Mutating a nanobody against a nuclease A inhibitor-like protein

The starting design was a 121-residue nanobody set against a nuclease A inhibitor-like protein, with its CDRs and part of its framework lying across the target's strands and a neighboring helix and loop. All structures and outcomes described here were computed, and none was measured.

Target sequence: MSNNILTTITKLLVGVMYFSESESPFKVADWGKIPPAALQQEIASRYQSALSDLKQVDHTAFFNHITSKVDAADTPMVENARKITELHNFIRQNLSNIQVTRVEGSSKVPIIITGYLPDGSCLAIETFAVET

Starting nanobody: QVQLVESGGGLVQAGGSLRLSCAASGFSISDAAVYWYRQAPGKEREWVAAIDDEGDTIRYADSVKGRFTISRDNAKNTVYLQMNSLKPEDTAVYYCNVNGVTSSGRLYDYWGQGTQVTVSA

Predicted starting complex, target first:
């Protein structure tokens, strides 16, 4: 079960980019068994950030935003958005407690999509924005 | 004993070429995505290139497009970064990164130790 979920996510992410003032791939990590109540502290610790710099974003709003601003004539960008939509649908169906957290405080902004596998392990899909 | 070992770095004049290798041992890269990153002195690590497990999906950062080529040789368990038309701005430690799932179903994210590339004017 977990093998297919992790393999699918890893394959979906290759060649998929987050666009801001920079371009950044998405990468998945297994953060292990982190109680949901401890998740924000774990993110703050991993990014050496204050809790007050963490900003949660509704995951449906996040994915809709990044897929809706694509020029239909830009074929590579349309394909990128399609893959991001596929990723979002897959994690909604296979992970629980999906959260999107931005780590603000500087112009390079980590963006962490977290969700829980059926065995309780926390997956983290990480990308970065540059926002000046 | 899982290892990723980058090699092929060195000192080269601007306009020159280098071929970096990332050799894996203790695991197979055939089902894994491979990424190259670099970190210049005093800067944060930045992504350079990515290749999927089949070699069908390949992406480059804008700063290296047209100059760098990522490739893989699964039979040798190795990934390459061919760097042409090198610029002083390409001076950095280059890291390979392999992201995949073990046969037992564990996600892994392995990093090499890095290889220094220095491009002189």
């Amino acid at each position: 079960m977990s093998n297919n979920i992790l393999t699918t996510i890893t394959k979906l992410l290759v060649g998929v980019m987050y666009f801001s003032e920079s371009e950044s791939p998405f990468k998945v990590a297994d953060w292990g068994k982190i109680p949901p109540a401890a998740l924000q502290q774990e993110i703050a610790s991993r990014y050496q950030s204050a809790l007050s710099d963490l900003k949660q974003v509704d995951h449906t709003a996040f994915f809709n935003h990044i897929t809706s601003k694509v020029d239909a004539a830009d074929t590579p960008m349309v394909e990128n958005a399609r893959k991001i939509t596929e990723l979002h649908n897959f994690i909604r169906q296979n992970l629980s407690n999906i959260q999107v957290t931005r780590v603000e405080g500087s112009s390079k902004v980590p963006i962490i999509i977290t969700g829980y596998l059926p065995d309780g392990s926390c997956l983290a899909i990480e990308t970065f924005a540059v926002e000046t | 004993q899982v290892q990723l070992v980058e090699s092929g770095g060195g000192l080269v004049q601007a306009g020159g070429s280098l071929r970096l290798s990332c050799a894996a041992s203790g695991f197979s890269i055939s089902d894994a995505a491979v990424y190259w990153y670099r970190q210049a002195p005093g800067k944060e690590r930045e992504w350079v290139a990515a290749i999927d497990d089949e070699g069908d999906t390949i992406r480059y950062a804008d700063s290296v497009k047209g100059r760098f080529t990522i490739s893989r040789d699964n039979a040798k368990n190795t990934v390459y970064l061919q760097m042409n038309s090198l610029k002083p701005e390409d001076t950095a430690v280059y890291y390979c990164n392999v992201n995949g799932v073990t046969s037992s179903g564990r996600l892994y994210d392995y990093w090499g130790q890095g290889t220094q590339v220095t491009v002189s004017a």

Residues are numbered sequentially along each chain, not by an antibody scheme. The target's Lys27 was surrounded by the binder's Tyr35, Asn97, Asn99 and Asp109. Binder Trp47 rested on target Met17 and Pro25, CDR2 covered the target loop at Val14 and Gly15, and CDR3 reached target Leu6 and Val28 through Asp30. This design was the first reference, the best so far against which a variant was compared.

The first variant, Ser28Thr/Thr57Asp, was predicted to bind far worse. Binder Ser28 had made no lasting contact, while Thr57 had leaned on target Val14. The variant could not be placed reliably. A charge beside that valine may be unwelcome, but the two mutations were not separated.

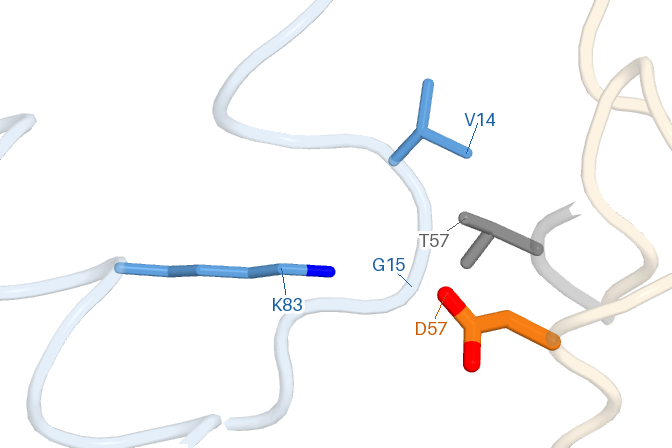
Thr57Asp near target Val14, Gly15 and Lys83, with the old side chain in gray, the new one in orange and target residues in blue. Only one of the repeated predictions is pictured each time, with dashes for its possible hydrogen bonds; only those that persist from model to model count as bonds in the text.

Ser104Thr, in CDR3, was predicted to be neutral. Neither side chain held a steady contact with the target, so the extra methyl group probably had little to act on. Binder Tyr35 lost its packing against target Lys27, and the reference stayed as it was.

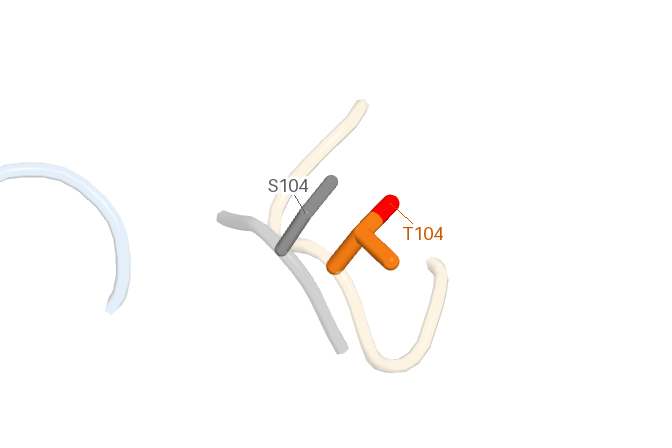
Ser104Thr, with no target residue near enough to be drawn.

For Ile51Phe/Glu54Asp, the predicted effect was strongly negative. These CDR2 residues had only grazed target Val14 and Lys11, respectively, and the variant had no dependable pose. Such faint contacts do not explain the result, though the bulky phenylalanine might have disturbed the loop.

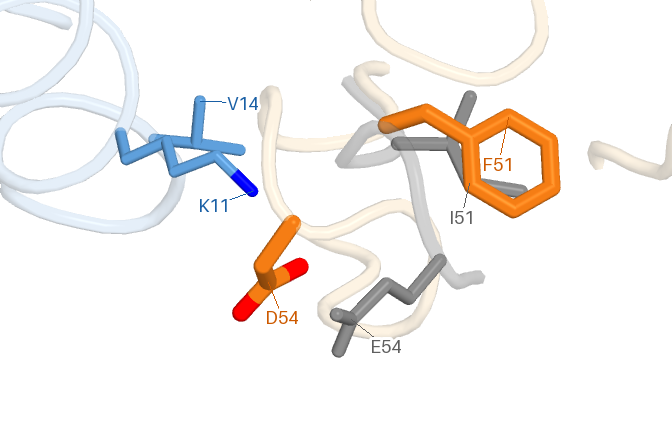
Ile51Phe/Glu54Asp laid onto the earlier design's pose, near target Lys11 and Val14.

Asn99Asp was predicted to destabilize the complex. The CDR3 asparagine had packed against target Lys27, and with aspartate the binder's placement became uncertain. An acid beside a lysine looks attractive, but binder Asp109 already formed a salt bridge there, and a second carboxylate may have cost more to bury than it returned.

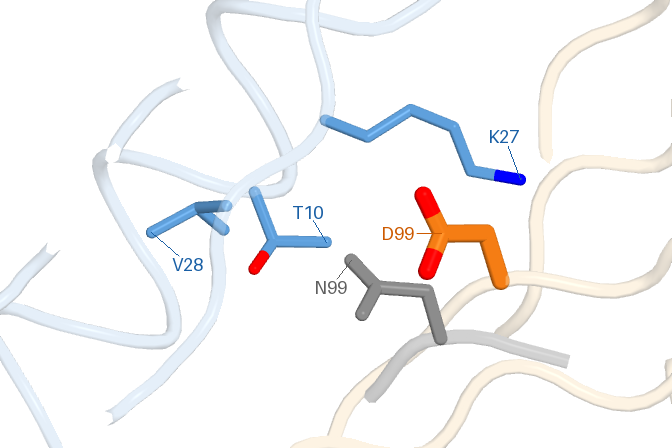
Asn99Asp beside target Thr10, Lys27 and Val28.

Leu107Ala was also predicted to bind worse. The CDR3 leucine had spread over target Val28, Ala29 and Asp30, whereas alanine touched Leu6 and Ala29. A lone methyl group presumably covered too little of this largely nonpolar patch.

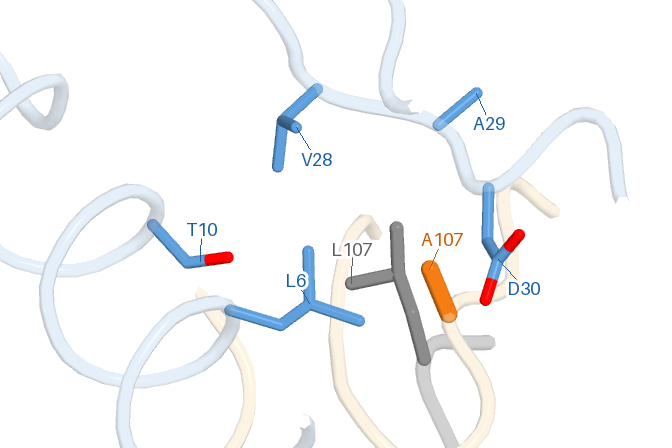
Leu107Ala among target Leu6, Thr10, Val28, Ala29 and Asp30.

Ala33Gln/Asn99Tyr was predicted to stabilize the complex and became the reference. In CDR1, Ala33 had only brushed target Val14, but glutamine packed on it and hydrogen-bonded to the backbone of Thr10. Tyr99 kept the contact with target Lys27 and added a hydrogen bond to the Val28 backbone. Elsewhere, binder Val101 shifted from target Leu6 to Thr10, Tyr35 lost Lys27, and Leu107 lost Asp30. Both longer side chains reached backbone groups their predecessors had missed, so either could have contributed.

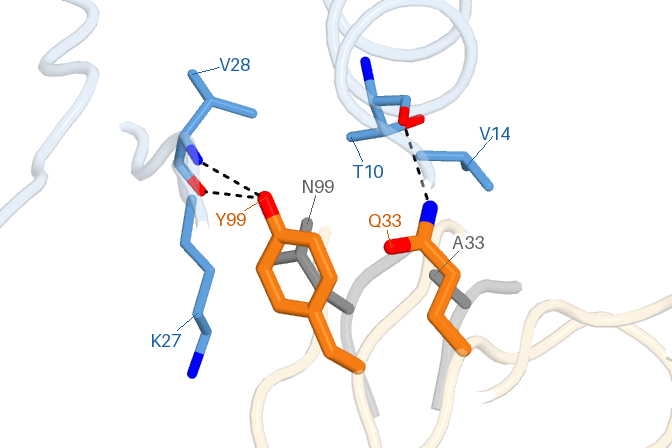
Ala33Gln/Asn99Tyr with target Thr10, Val14, Lys27 and Val28.

Tyr99Asn/Ser103Ile/Ser104Lys had a large negative predicted effect, and no trustworthy pose emerged. It removed the tyrosine that engaged target Lys27 and Val28, along with two CDR3 serines that had no steady contacts. Asparagine had been compatible with a pose in the starting design, so the changes at the serines may share responsibility.

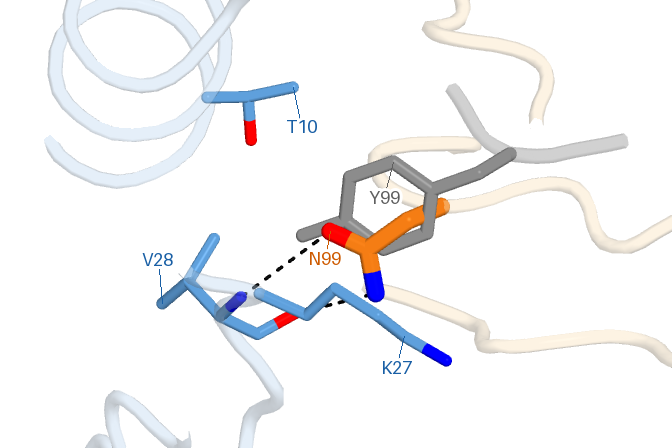
Tyr99Asn near target Thr10, Lys27 and Val28.

With Gly105Tyr, the nanobody was predicted to bind worse. The CDR3 glycine had skimmed target Met1 and Leu6, and the tyrosine packed on Asn3. The new contact does not explain the loss. Glycine permits backbone angles that other residues resist, and the loop may have relied on that freedom.

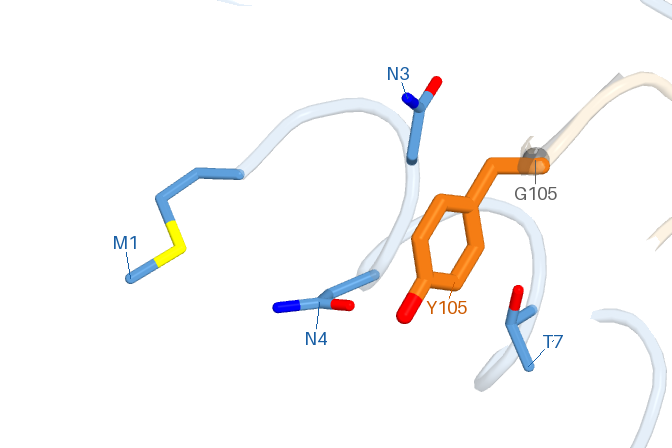
Gly105Tyr beside target Met1, Asn3, Asn4 and Thr7.

The predicted effect of Val101Thr was negative too. This CDR3 valine had packed on Thr10 in the target's helix, while threonine made only glancing contact with Thr7 and Thr10. The two side chains are similar in shape, so trading a methyl for a hydroxyl suggests that the position prefers nonpolar character.

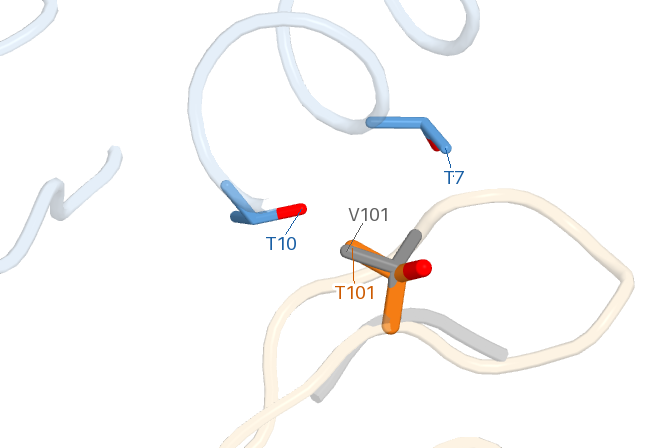
Val101Thr facing target Thr7 and Thr10.

Arg59Ile, in CDR2, was predicted to destabilize the complex. Isoleucine packed on target Gly15 and Met17 but could not reproduce arginine's hydrogen bond to the Gly15 backbone. Binder Val101 regained target Leu6, while framework Arg45 lost a backbone hydrogen bond to target Lys108. A long, positively charged side chain may suit this site better than a short, branched one.

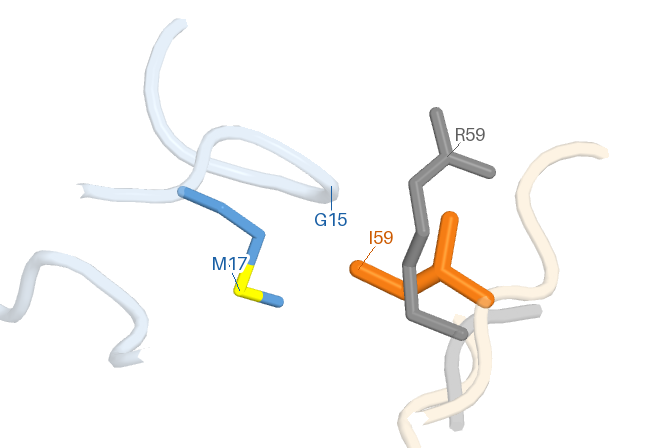
Arg59Ile against target Gly15 and Met17.

Gln33Ala/Thr57Asp was predicted to bind worse. Ala33 still packed on target Val14 but lacked the hydrogen bond to Thr10. Asp57 gave up threonine's contact with Val14 and formed a salt bridge with target Lys83. Binder Arg45 again lost its bond to target Lys108, and Leu107 lost contact with Leu6. The salt bridge apparently did not cover these losses, perhaps because exposed ion pairs compete with water.

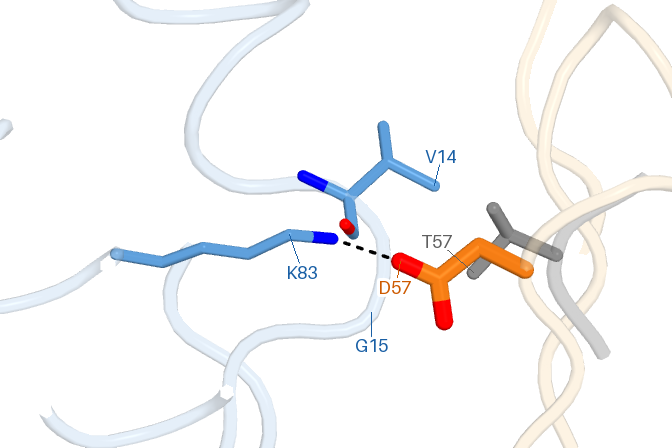
Thr57Asp near target Val14, Gly15 and Lys83.

Tyr99Phe/Ser103Arg/Ser104Ala was predicted to destabilize the complex severely, leaving its arrangement unresolved. Phenylalanine keeps a ring that could lie against target Lys27 but lacks the hydroxyl that likely bonded to the Val28 backbone. That is one plausible cause, though the two serine replacements could also have altered CDR3.

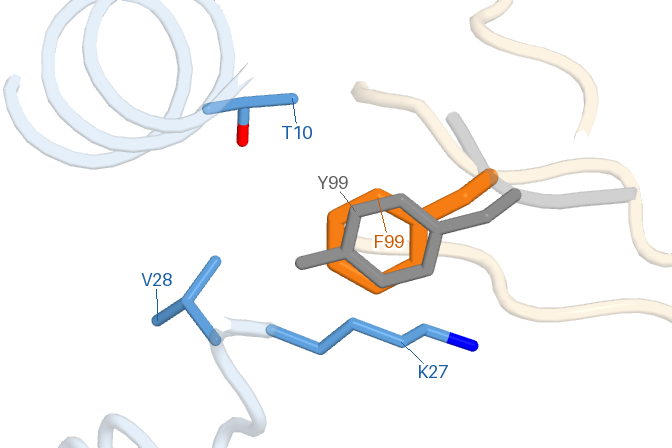
Tyr99Phe with target Thr10, Lys27 and Val28.

For Thr57Ala/Ser104Gly/Gly105Ser, predicted binding was much worse, again without a reliable pose. The mutations shortened a side chain resting on target Val14 and moved a glycine one place along CDR3, close to target Met1 and Leu6. Reduced packing, a changed loop shape or both could account for it.

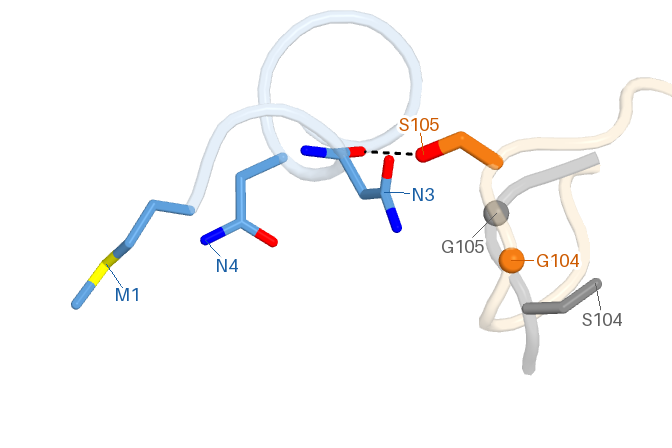
Ser104Gly/Gly105Ser near target Met1, Asn3 and Asn4.

Gln33Glu/Val101Ile/Leu107Pro had a strongly negative predicted effect and could not be positioned with confidence. Glutamate cannot donate the hydrogen bond that glutamine made to the target's Thr10 backbone. Isoleucine enlarged the residue lying on Thr10, and proline put a backbone constraint where leucine had covered target Leu6 and Val28. This variant alone could not tell these effects apart.

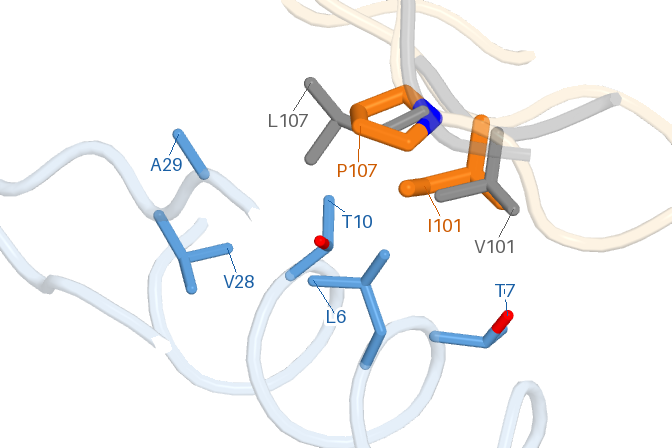
Val101Ile/Leu107Pro among target Leu6, Thr7, Thr10, Val28 and Ala29.

Val101Ile on its own was predicted to bind better and was carried forward, which points to the other two mutations as the trouble in the preceding variant. Valine had packed on target Thr10, yet isoleucine only brushed Thr7, while binder Tyr35 recovered its contact with target Lys27. The local contacts do not explain the gain, although a preference for nonpolar bulk would fit both this result and Val101Thr.

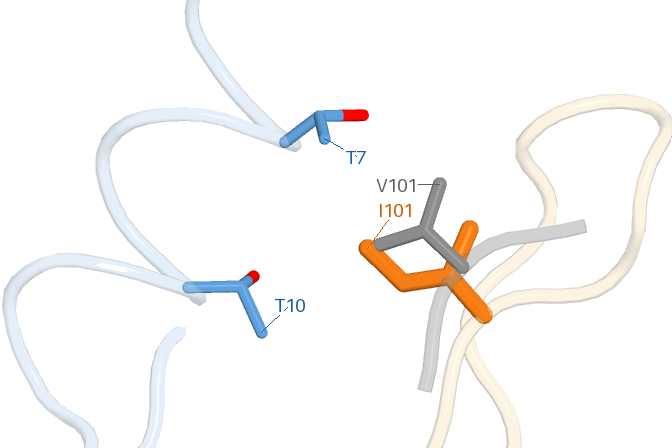
Val101Ile facing target Thr7 and Thr10.

The predicted effect of Glu54Asp/Thr57Ile/Arg59Lys was positive, and all three mutations entered the reference. Position 54 had no steady contact before or after. Ile57 kept threonine's place on target Val14 with a more hydrophobic side chain. Lys59 lacked arginine's hydrogen bond to target Gly15 but packed on both Gly15 and Met17, and binder Gln33 gained packing on Val14. Better coverage of the target loop may explain the gain, though no single mutation can be credited. The Gly15 hydrogen bond was evidently dispensable here.

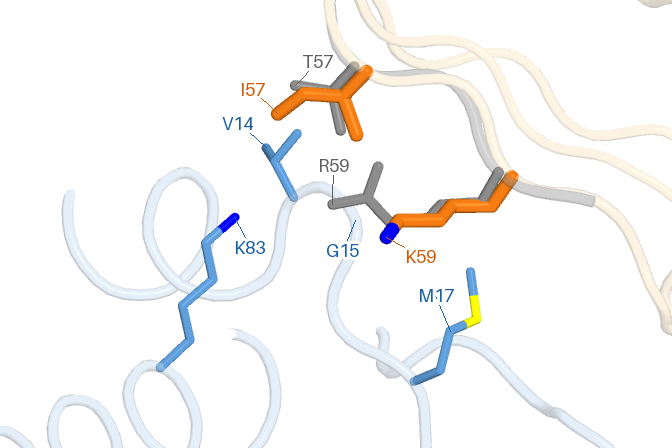
Thr57Ile/Arg59Lys with target Val14, Gly15, Met17 and Lys83.

Ile101Val/Leu107Ile was predicted to bind worse. In this reference, Ile101 packed on target Leu6 and Thr7, whereas valine merely grazed Thr7 and Thr10. Ile107 kept target Leu6 but lost leucine's contact with Ala29. Both mutations thinned the packing, consistent with these positions needing reach as well as hydrophobicity.

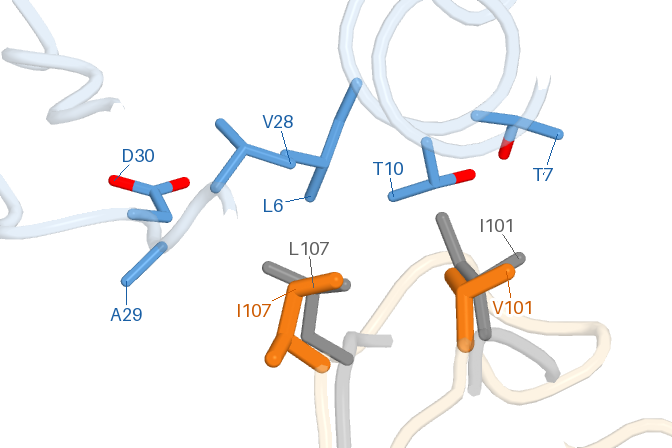
Ile101Val/Leu107Ile among target Leu6, Thr7, Thr10, Val28, Ala29 and Asp30.

The best design overall therefore carried Ala33Gln/Glu54Asp/Thr57Ile/Arg59Lys/Asn99Tyr/Val101Ile. It was predicted to bind far better than the starting design, and its interface was modelled with confidence.

Final nanobody: QVQLVESGGGLVQAGGSLRLSCAASGFSISDAQVYWYRQAPGKEREWVAAIDDDGDIIKYADSVKGRFTISRDNAKNTVYLQMNSLKPEDTAVYYCNVYGITSSGRLYDYWGQGTQVTVSA

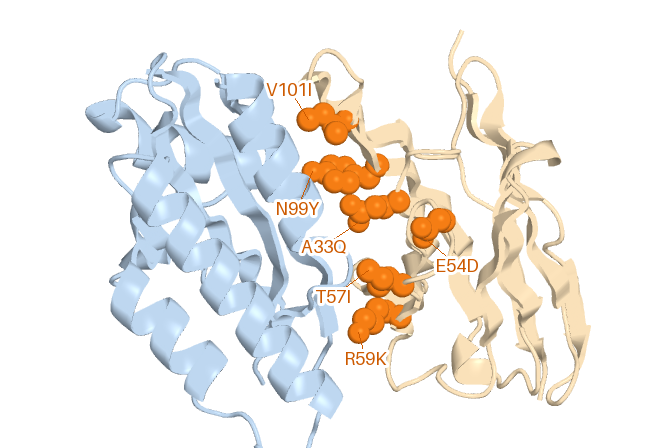
The final complex, with the target in pale blue, the binder in pale orange and side chains that differ from the start as orange spheres.

The predictions favor a binder that encloses target Lys27, with Tyr35 and Tyr99 packing against it, Asn97 hydrogen-bonding to it and Asp109 supplying the salt bridge. Tyr99 also reaches the Val28 backbone. Near target Leu6, Thr7 and Ala29, they favor sizeable aliphatic side chains, namely Ile101 and Leu107. Over target Val14, Gly15 and Met17, the preferred combination was Gln33, a nonpolar Ile57 and a long, basic Lys59. The framework contacts were never mutated but remained part of the interface, with Trp47 on target Met17, Glu23 and Pro25, Asp62 at Glu23, and Glu44 and Arg45 at Lys108.

The same predictions argue against an acid at binder position 99, a polar residue at 101, a small one at 107, isoleucine at 59 and a bulky replacement for Gly105. Acids at 33 or 57, proline at 107 and multiple changes across 103 to 105 also deserve caution, although they appeared only alongside other mutations.